# Swapping nanobody residues against a Dermabacter DUF3263 protein

Target, a DUF3263 domain-containing protein from Dermabacter: MTDEPLADEPQLSETDRVILDLEARVYRSAGAKERDILRLTGLTPSGYHARLVRLMREPAAVRYAPSVVRRLRERTRS

Starting binder, a 121-residue nanobody: DVQLQESGGGSVQAGGSLTLSCTASGLGVIIRSMGWYRQAPGKERELIATIYGYNYTKYKDSVQGRFIITRDNTGDNTKSTVTLQMNRLKPEDTAVYYCNTRLYLRGRDTWGQGTRVTVSS

Predicted structure:
Amino acid sequence: MTDEPLADEPQLSETDRVILDLEARVYRSAGAKERDILRLTGLTPSGYHARLVRLMREPAAVRYAPSVVRRLRERTRS
Amino acid sequence: DVQLQESGGGSVQAGGSLTLSCTASGLGVIIRSMGWYRQAPGKERELIATIYGYNYTKYKDSVQGRFIITRDNTGDNTKSTVTLQMNRLKPEDTAVYYCNTRLYLRGRDTWGQGTRVTVSS
């Protein structure tokens, strides 16, 4: 039986969703975060950062992870 | 491997509330989405609520406004707990409720064993 879909998935690439989800997590060390970044995204630290900066401007990123984006925007303005 | 532990459920009269919980645990677990399905006797299993990441939620129309899915955002990266708050329950909500988890590195879904919810008139 066809299940009624709830709604479309978030309008973000899988990589962008991973980036925002990793920013929402609490890491006890930078090394642990860097390992997850490489494992889940394949991005270098600089590539990850560049992608994150662009995400802070994306409406879809605000809809997906509003607290994360707000927090990151506040840090970059300081 | 991901292990799912469900809890909650039980019997309640119409108009009542219940809370279901589902904890996904495992090494290096990064959850893409977690959701709840339900299956009433003689019917197909249906998706009723999904949370992507920590804040992006979607609901089936029949539960919108009555059910609230939330995800724990604590510092314990080895576990993820999703809660389904079910309010203003109706007899037609009677079903077995299944937690479902999907990981980023993909592969197949992981399913809970099911939690029975009975709503009496």
């Amino acid at each position: 039986m066809t299940d009624e879909p709830l709604a479309d998935e978030p309008q973000l690439s899988e990589t962008d969703r991973v980036i925002l989800d990793l920013e929402a997590r609490v890491y006890r060390s930078a090394g642990a975060k860097e390992r997850d970044i490489l494992r889940l995204t394949g991005l270098t630290p600089s590539g990850y950062h560049a992608r994150l900066v662009r995400l802070m401007r994306e409406p879809a990123a605000v809809r997906y992870a509003p607290s994360v984006v707000r927090r990151l925007r506040e840090r970059t303005r300081s | 491997d991901v292990q799912l532990q469900e809890s909650g459920g039980g019997s309640v009269q119409a108009g009542g509330s219940l809370t279901l919980s589902c904890t996904a645990s495992g090494l290096g677990v990064i959850i893409r989405s977690m959701g709840w399905y339900r299956q009433a006797p003689g019917k197909e299993r249906e998706l009723i609520a999904t949370i992507y990441g920590y804040n992006y939620t979607k609901y089936k129309d029949s539960v919108q406004g009555r059910f609230i899915i939330t995800r724990d955002n604590t510092g314990d990266n080895t576990k993820s707990t999703v809660t389904l708050q079910m309010n203003r329950l109706k007899p037609e909500d009677t079903a077995v409720y299944y937690c479902n988890t999907r990981l980023y590195l993909r592969g197949r879904d992981t399913w809970g064993q099911g939690t029975r919810v009975t709503v009496s008139s």

The site combined helical stretches of the target (Glu14 to Ala24, Asp36 to Leu40, and most of Arg63 to Val68) with its acidic N-terminal segment and the loop around Arg25. All three of the nanobody's binding loops, CDR1 to CDR3, touched it. Numbering is sequential along each chain and follows no antibody scheme.

Every structure and outcome here was computed, so even the most believable effect on binding remains unmeasured. Each design was made from the running best and compared with it.

## 1. K58R

Lys58, in the binder's CDR2, lay against target Leu6 and Ala7. With arginine there, the design ranked better and became the running best. Arg58 touched the same residues, while binder Arg32 gained a salt bridge to target Glu14. Arginine's broad, flat tip may suit this extended segment, though the local contacts did not explain the gain.

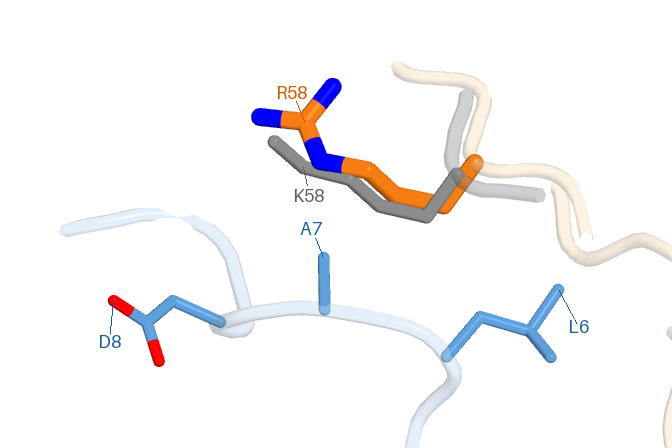
K58R beside target Leu6, Ala7 and Asp8, with the old side chain gray, the new one orange and target residues blue. Each close-up shows one of several predicted models, with close polar atoms joined by dashes; a bond that most other predictions lack is treated as absent in the text.

## 2. Y56N

The binder's CDR2 Tyr56 rested on target Glu9, Pro10 and Tyr64. Asparagine underperformed badly in silico, and the complex could not be placed with confidence. A small amide probably could not replace a ring spanning the N-terminal segment and a helix.

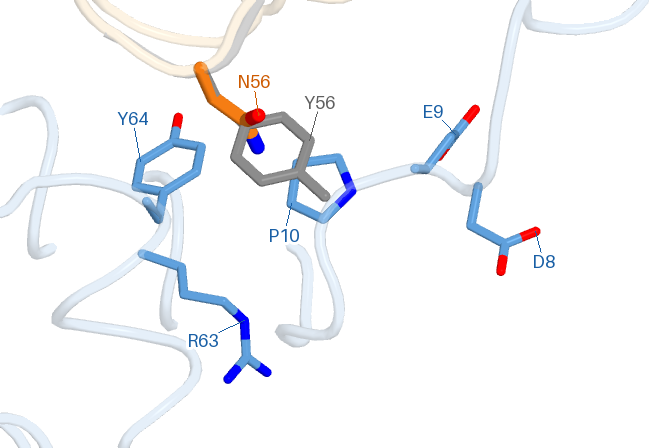
Y56N laid onto the earlier design's pose, near target Glu9, Pro10 and Tyr64.

## 3. N55E

Asn55, also in CDR2, only grazed target Tyr64, Ala65 and Pro66. The glutamate design was expected to be a stronger binder and was carried forward. Glu55 packed along Ala65, Pro66 and Ser67, hydrogen-bonding to the backbone and side chain of Ser67. Its extra length probably brought a carboxylate to the start of a helix, where exposed backbone NH groups welcome negative charge.

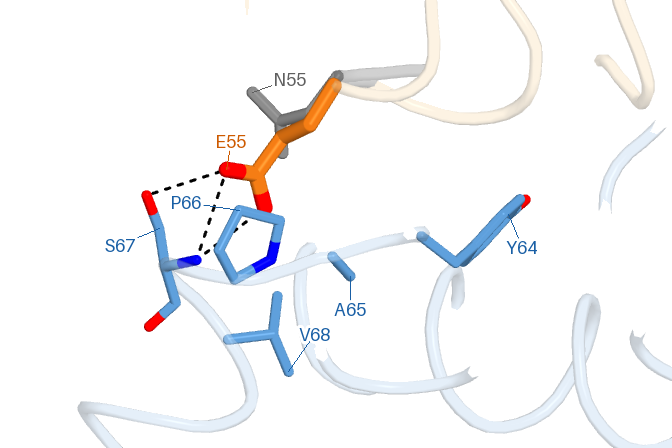
N55E beside the target stretch from Tyr64 to Val68.

## 4. V29G/Y59S

Binder Val29 in CDR1 brushed target Arg25, and Tyr59 in CDR2 brushed Leu6. Shrinking both left the ranking essentially level, so the running best stayed. The replacements also made only glancing contact, suggesting that neither original side chain contributed much in this pose.

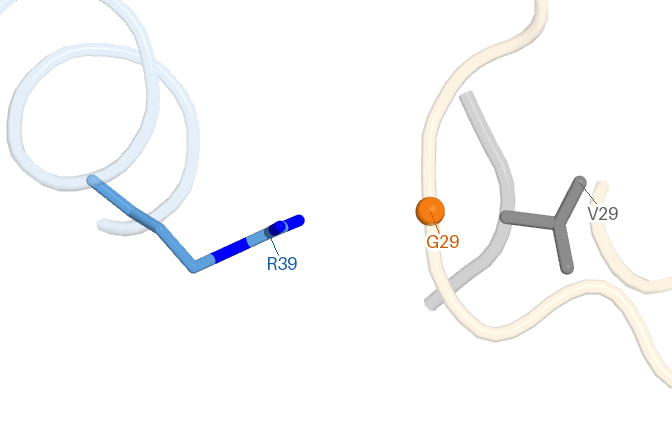
V29G, shown with target Arg39.

## 5. E55T

This swap replaced binder Glu55, which lay along target Ala65 to Ser67 and hydrogen-bonded to Ser67. The result was far inferior by the score. Thr55 bonded to the backbone of Tyr64 instead. Like the original asparagine, it probably lacked the reach and charge for the helix start, and its branched shape may have added to the cost.

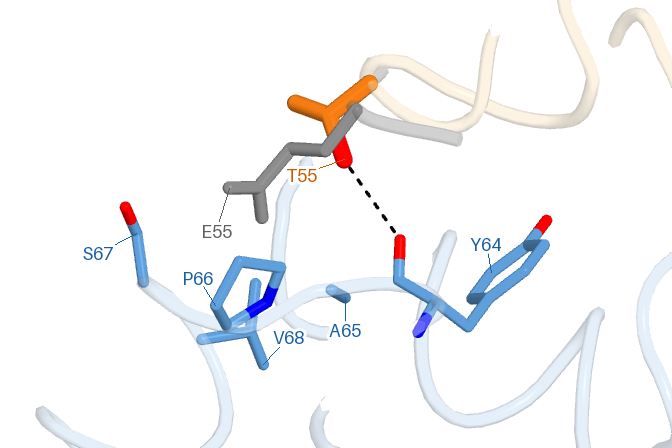
E55T with target Tyr64, Ala65, Pro66, Ser67 and Val68.

## 6. G53A

Gly53 in the binder's CDR2 made a backbone hydrogen bond to target Tyr64. Adding a methyl group made the design rank far worse. Ala53 packed against Tyr64 without that bond, and binder Tyr56 lost target Glu9 and Arg63. The loop apparently needed glycine's small size or backbone freedom to sit closely.

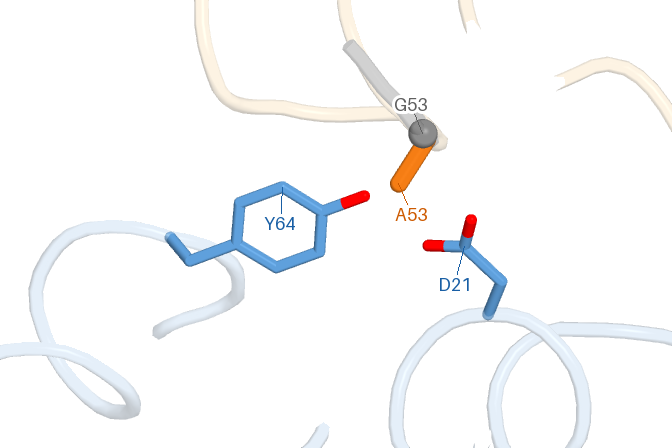
G53A near target Asp21 and Tyr64.

## 7. R102Q

Arg102, in the binder's CDR3, had no consistent partner on the target at this stage. Glutamine scored about the same and was not kept. It found no partner either, so the positive charge seemed dispensable here.

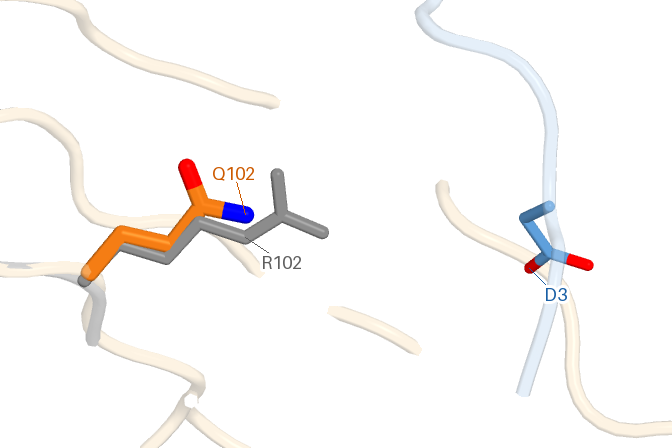
R102Q, shown with target Asp3.

## 8. Y56N/R58K

Binder Tyr56 covered target Glu9, Pro10, Arg63 and Tyr64, while Arg58 lay on Leu6 and Ala7 and, in this model, hydrogen-bonded to the Asp8 backbone. The pair of swaps was expected to give a much weaker binder. Asn56 touched Tyr64 and bonded to the Arg63 backbone but left Glu9 and Pro10, and Lys58 only skimmed the target. Given design 2, losing the ring could have been enough, though reverting to lysine may have contributed.

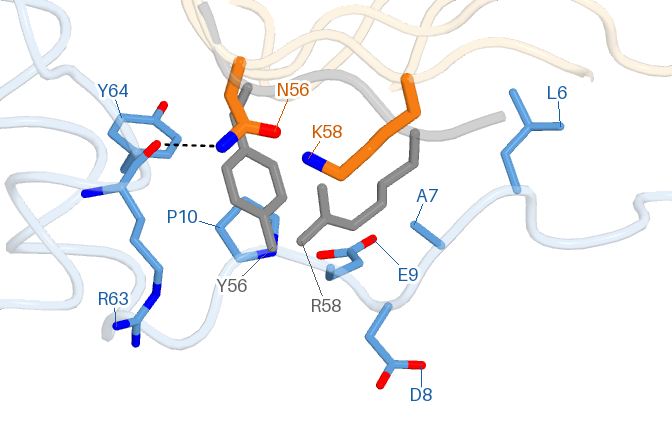
Y56N/R58K beside target Leu6 to Pro10, Arg63 and Tyr64.

## 9. G28I/L103E

The binder's Gly28 in CDR1 barely reached target Arg39, and Leu103 in CDR3 made no lasting contact. Together the swaps outperformed the running best in silico, and both were carried forward. Ile28 packed on target Arg25, and CDR1 contacts shifted: Leu27 met Arg39, Val29 met Leu22 and Leu40, and Ile30 left Arg25. Glu103 stayed clear of the target. Better hydrophobic packing is a plausible reason, but neither swap was tested alone, so neither can take the credit.

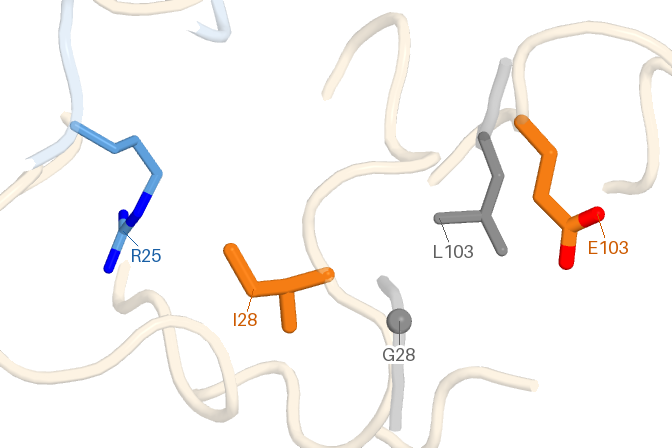
G28I/L103E with target Arg25, the old binder laid onto the new pose.

## 10. Y54R

Tyr54 in the binder's CDR2 packed on target Asp21, Ala24 and Arg25, and hydrogen-bonded to Arg25. Arginine ranked far worse. It kept only Ala24, and binder framework residues Asn73 and Thr74 lost their hydrogen bonds to Ala24 and Arg25. The missing ring probably mattered, perhaps compounded by placing a positive charge beside Arg25.

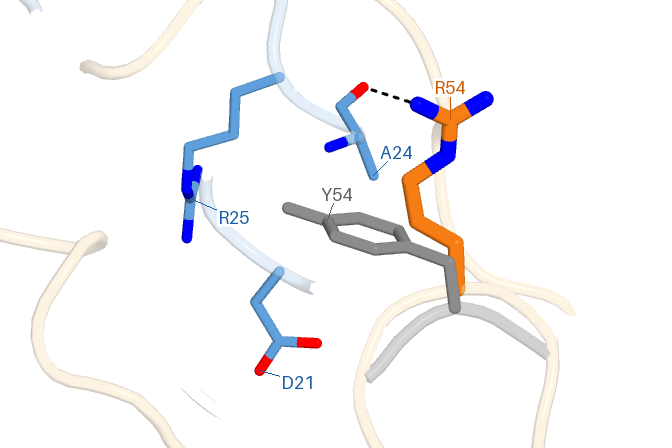
Y54R against target Asp21, Ala24 and Arg25.

## 11. Y54P

The same binder tyrosine, lying across target Asp21, Ala24 and Arg25, next became proline. This design fell far below the running best by the score. Pro54 likewise touched only Ala24, and binder Ile28 came off Arg25. Two such different replacements losing the same contacts pointed to a need for tyrosine's broad ring and hydrogen bonding.

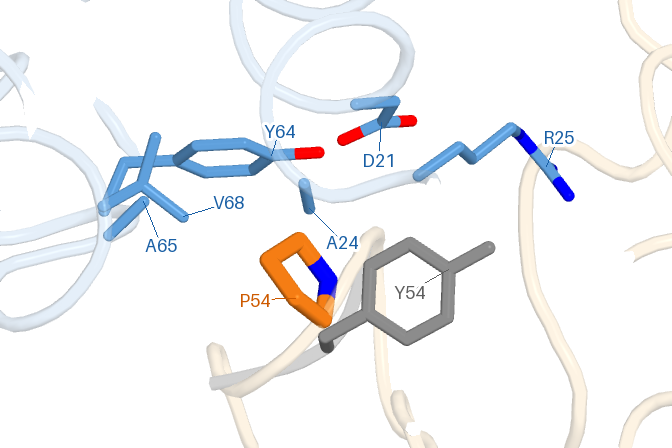
Y54P with target Asp21, Ala24 and Arg25, and Tyr64 nearby.

## 12. Y104T

The binder's CDR3 Tyr104 lay along target Glu14, Arg17 and Val18 and hydrogen-bonded to Asp21. A much weaker binder was expected with threonine. Thr104 just grazed Glu14 and Val18, and a new backbone bond from binder Leu105 to Glu14 did not compensate. Threonine kept a hydroxyl but was probably too short to cover the helix face or reach Asp21.

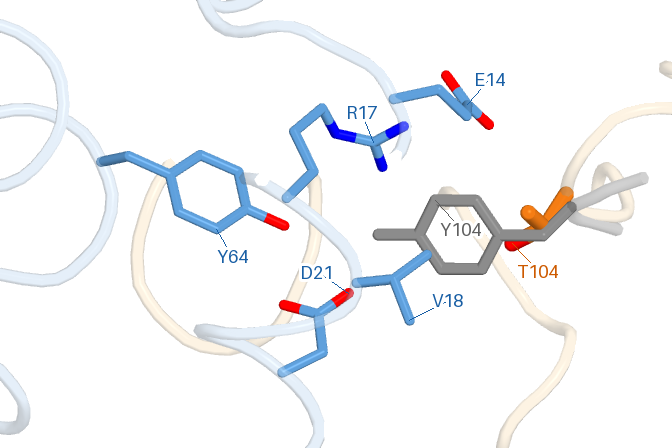
Y104T beside target Glu14, Arg17, Val18 and Asp21.

## 13. Y59F

Binder Tyr59 in CDR2 sat at the fringe of the site, lightly touching target Leu6. Removing its hydroxyl made no appreciable difference in silico, and the running best stood. Phe59 made the same light contact, consistent with the tolerance seen in design 4.

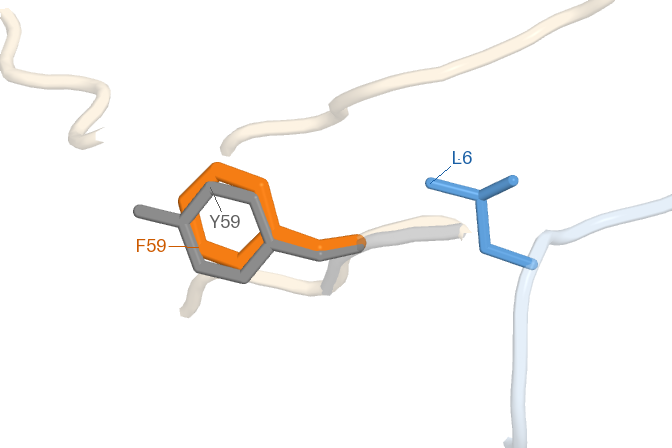
Y59F near target Leu6.

## 14. R32M

Arg32 in the binder's CDR1 formed salt bridges with target Glu9 and Glu14, while lying close to the like-charged Arg17. Methionine was inferior by the score. Met32 held no steady contact, and the packing of binder Leu27, Ile28 and Val29 was disturbed. The salt bridges were apparently worth more than any relief from repulsion.

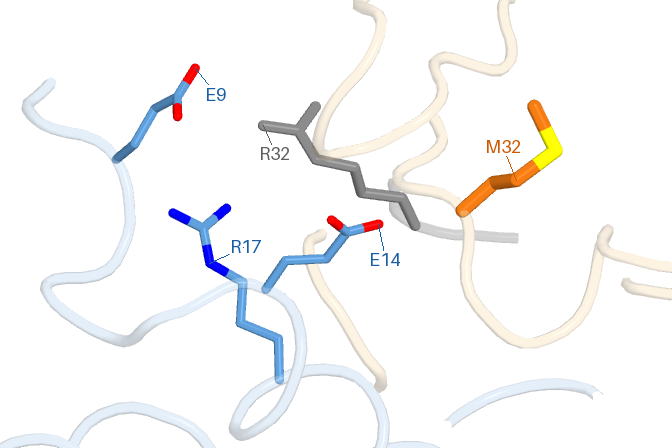
R32M among target Glu9, Glu14 and Arg17.

## 15. G53P

Binder Gly53, whose backbone bonded to target Tyr64, was swapped for proline. The design ranked far worse and yielded no reliable pose. Proline adds bulk, restricts the backbone and lacks an NH group, so the result agreed with the inference from alanine that this spot needed glycine.

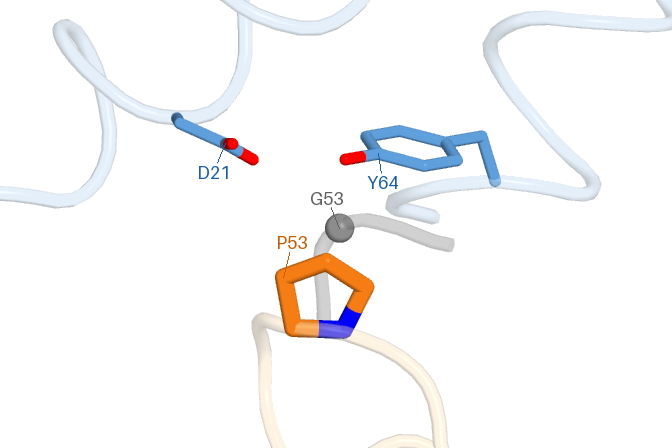
G53P near target Asp21 and Tyr64.

## 16. D109S

Asp109, late in the binder's CDR3, had no regular contact with the target. The serine design was expected to bind about as well and was not adopted. Ser109 also stayed off the target, which probably explained the indifference.

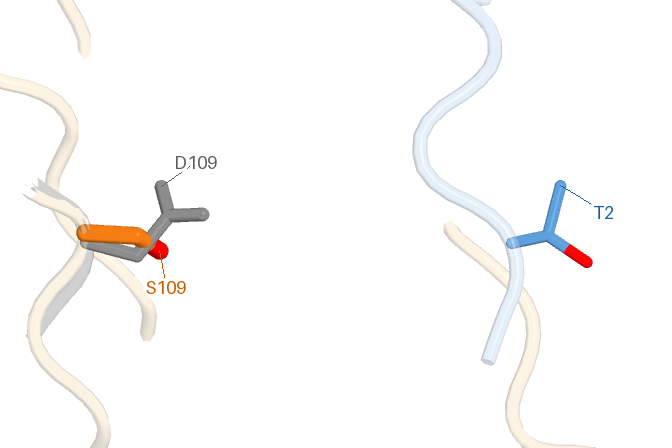
D109S, shown with target Thr2.

## 17. I31V/T50S

Binder Ile31 in CDR1 lightly touched target Asp21, and Thr50 in CDR2 lightly touched Leu6. Trimming a methyl group from each produced a design that underperformed by a wide margin in silico. Val31 now packed on Val18 and Leu40, and Ser50 remained marginal, but binder Leu27, Ile28 and Val29 lost their contacts with Arg39, Arg25 and Leu22, respectively. The original residues may have supported the loops' shape, although the separate effects of the swaps were unknown.

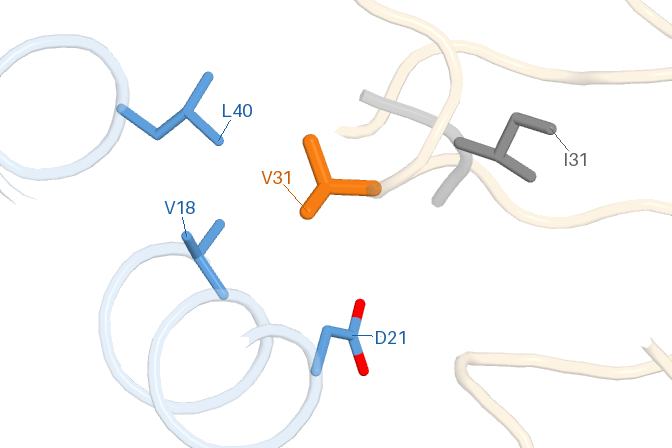
I31V with target Val18, Asp21 and Leu40.

## The overall best design

Design 9 was the overall best, carrying G28I, N55E, K58R and L103E. It ranked far better than the starting nanobody, and its interface was predicted with confidence.

Final sequence: DVQLQESGGGSVQAGGSLTLSCTASGLIVIIRSMGWYRQAPGKERELIATIYGYEYTRYKDSVQGRFIITRDNTGDNTKSTVTLQMNRLKPEDTAVYYCNTREYLRGRDTWGQGTRVTVSS

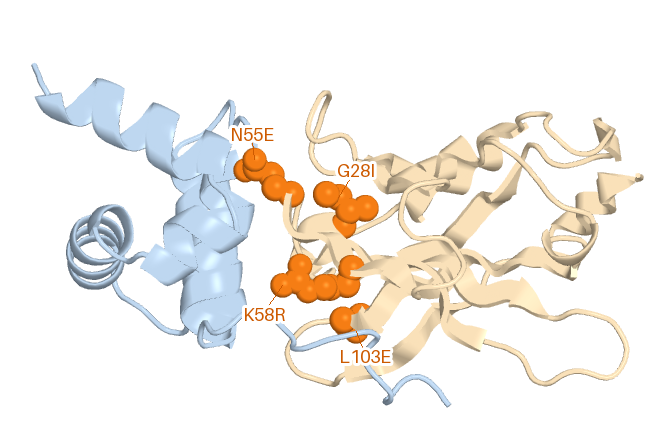
The final complex, with the target pale blue, the binder pale orange and side chains that differ from the start as orange spheres.

## What this target wants from a binder

The predictions favor an interface carried by CDR2 and by binder Tyr104 in CDR3. Tyrosine suits binder position 54 against target Asp21, Ala24 and Arg25, position 56 across Pro10 and Tyr64, and position 104 along the helix from Glu14 to Asp21. Position 53 appears to need glycine for its backbone bond to Tyr64.

They also favor well-placed charges: glutamate at binder position 55 reaching target Ser67, arginine at 32 between Glu9 and Glu14, and arginine over lysine at 58 along Leu6 and Ala7. Hydrophobic CDR1 side chains against target Leu22, Arg25, Arg39 and Leu40 look useful, though Ile28 was only tested together with Glu103.

The models argue against removing the three interface rings, giving position 53 a side chain, shortening Glu55, neutralizing Arg32, or trimming Ile31 and Thr50 together. Binder positions 59, 102 and 109 tolerated the swaps tried but offered no predicted gain.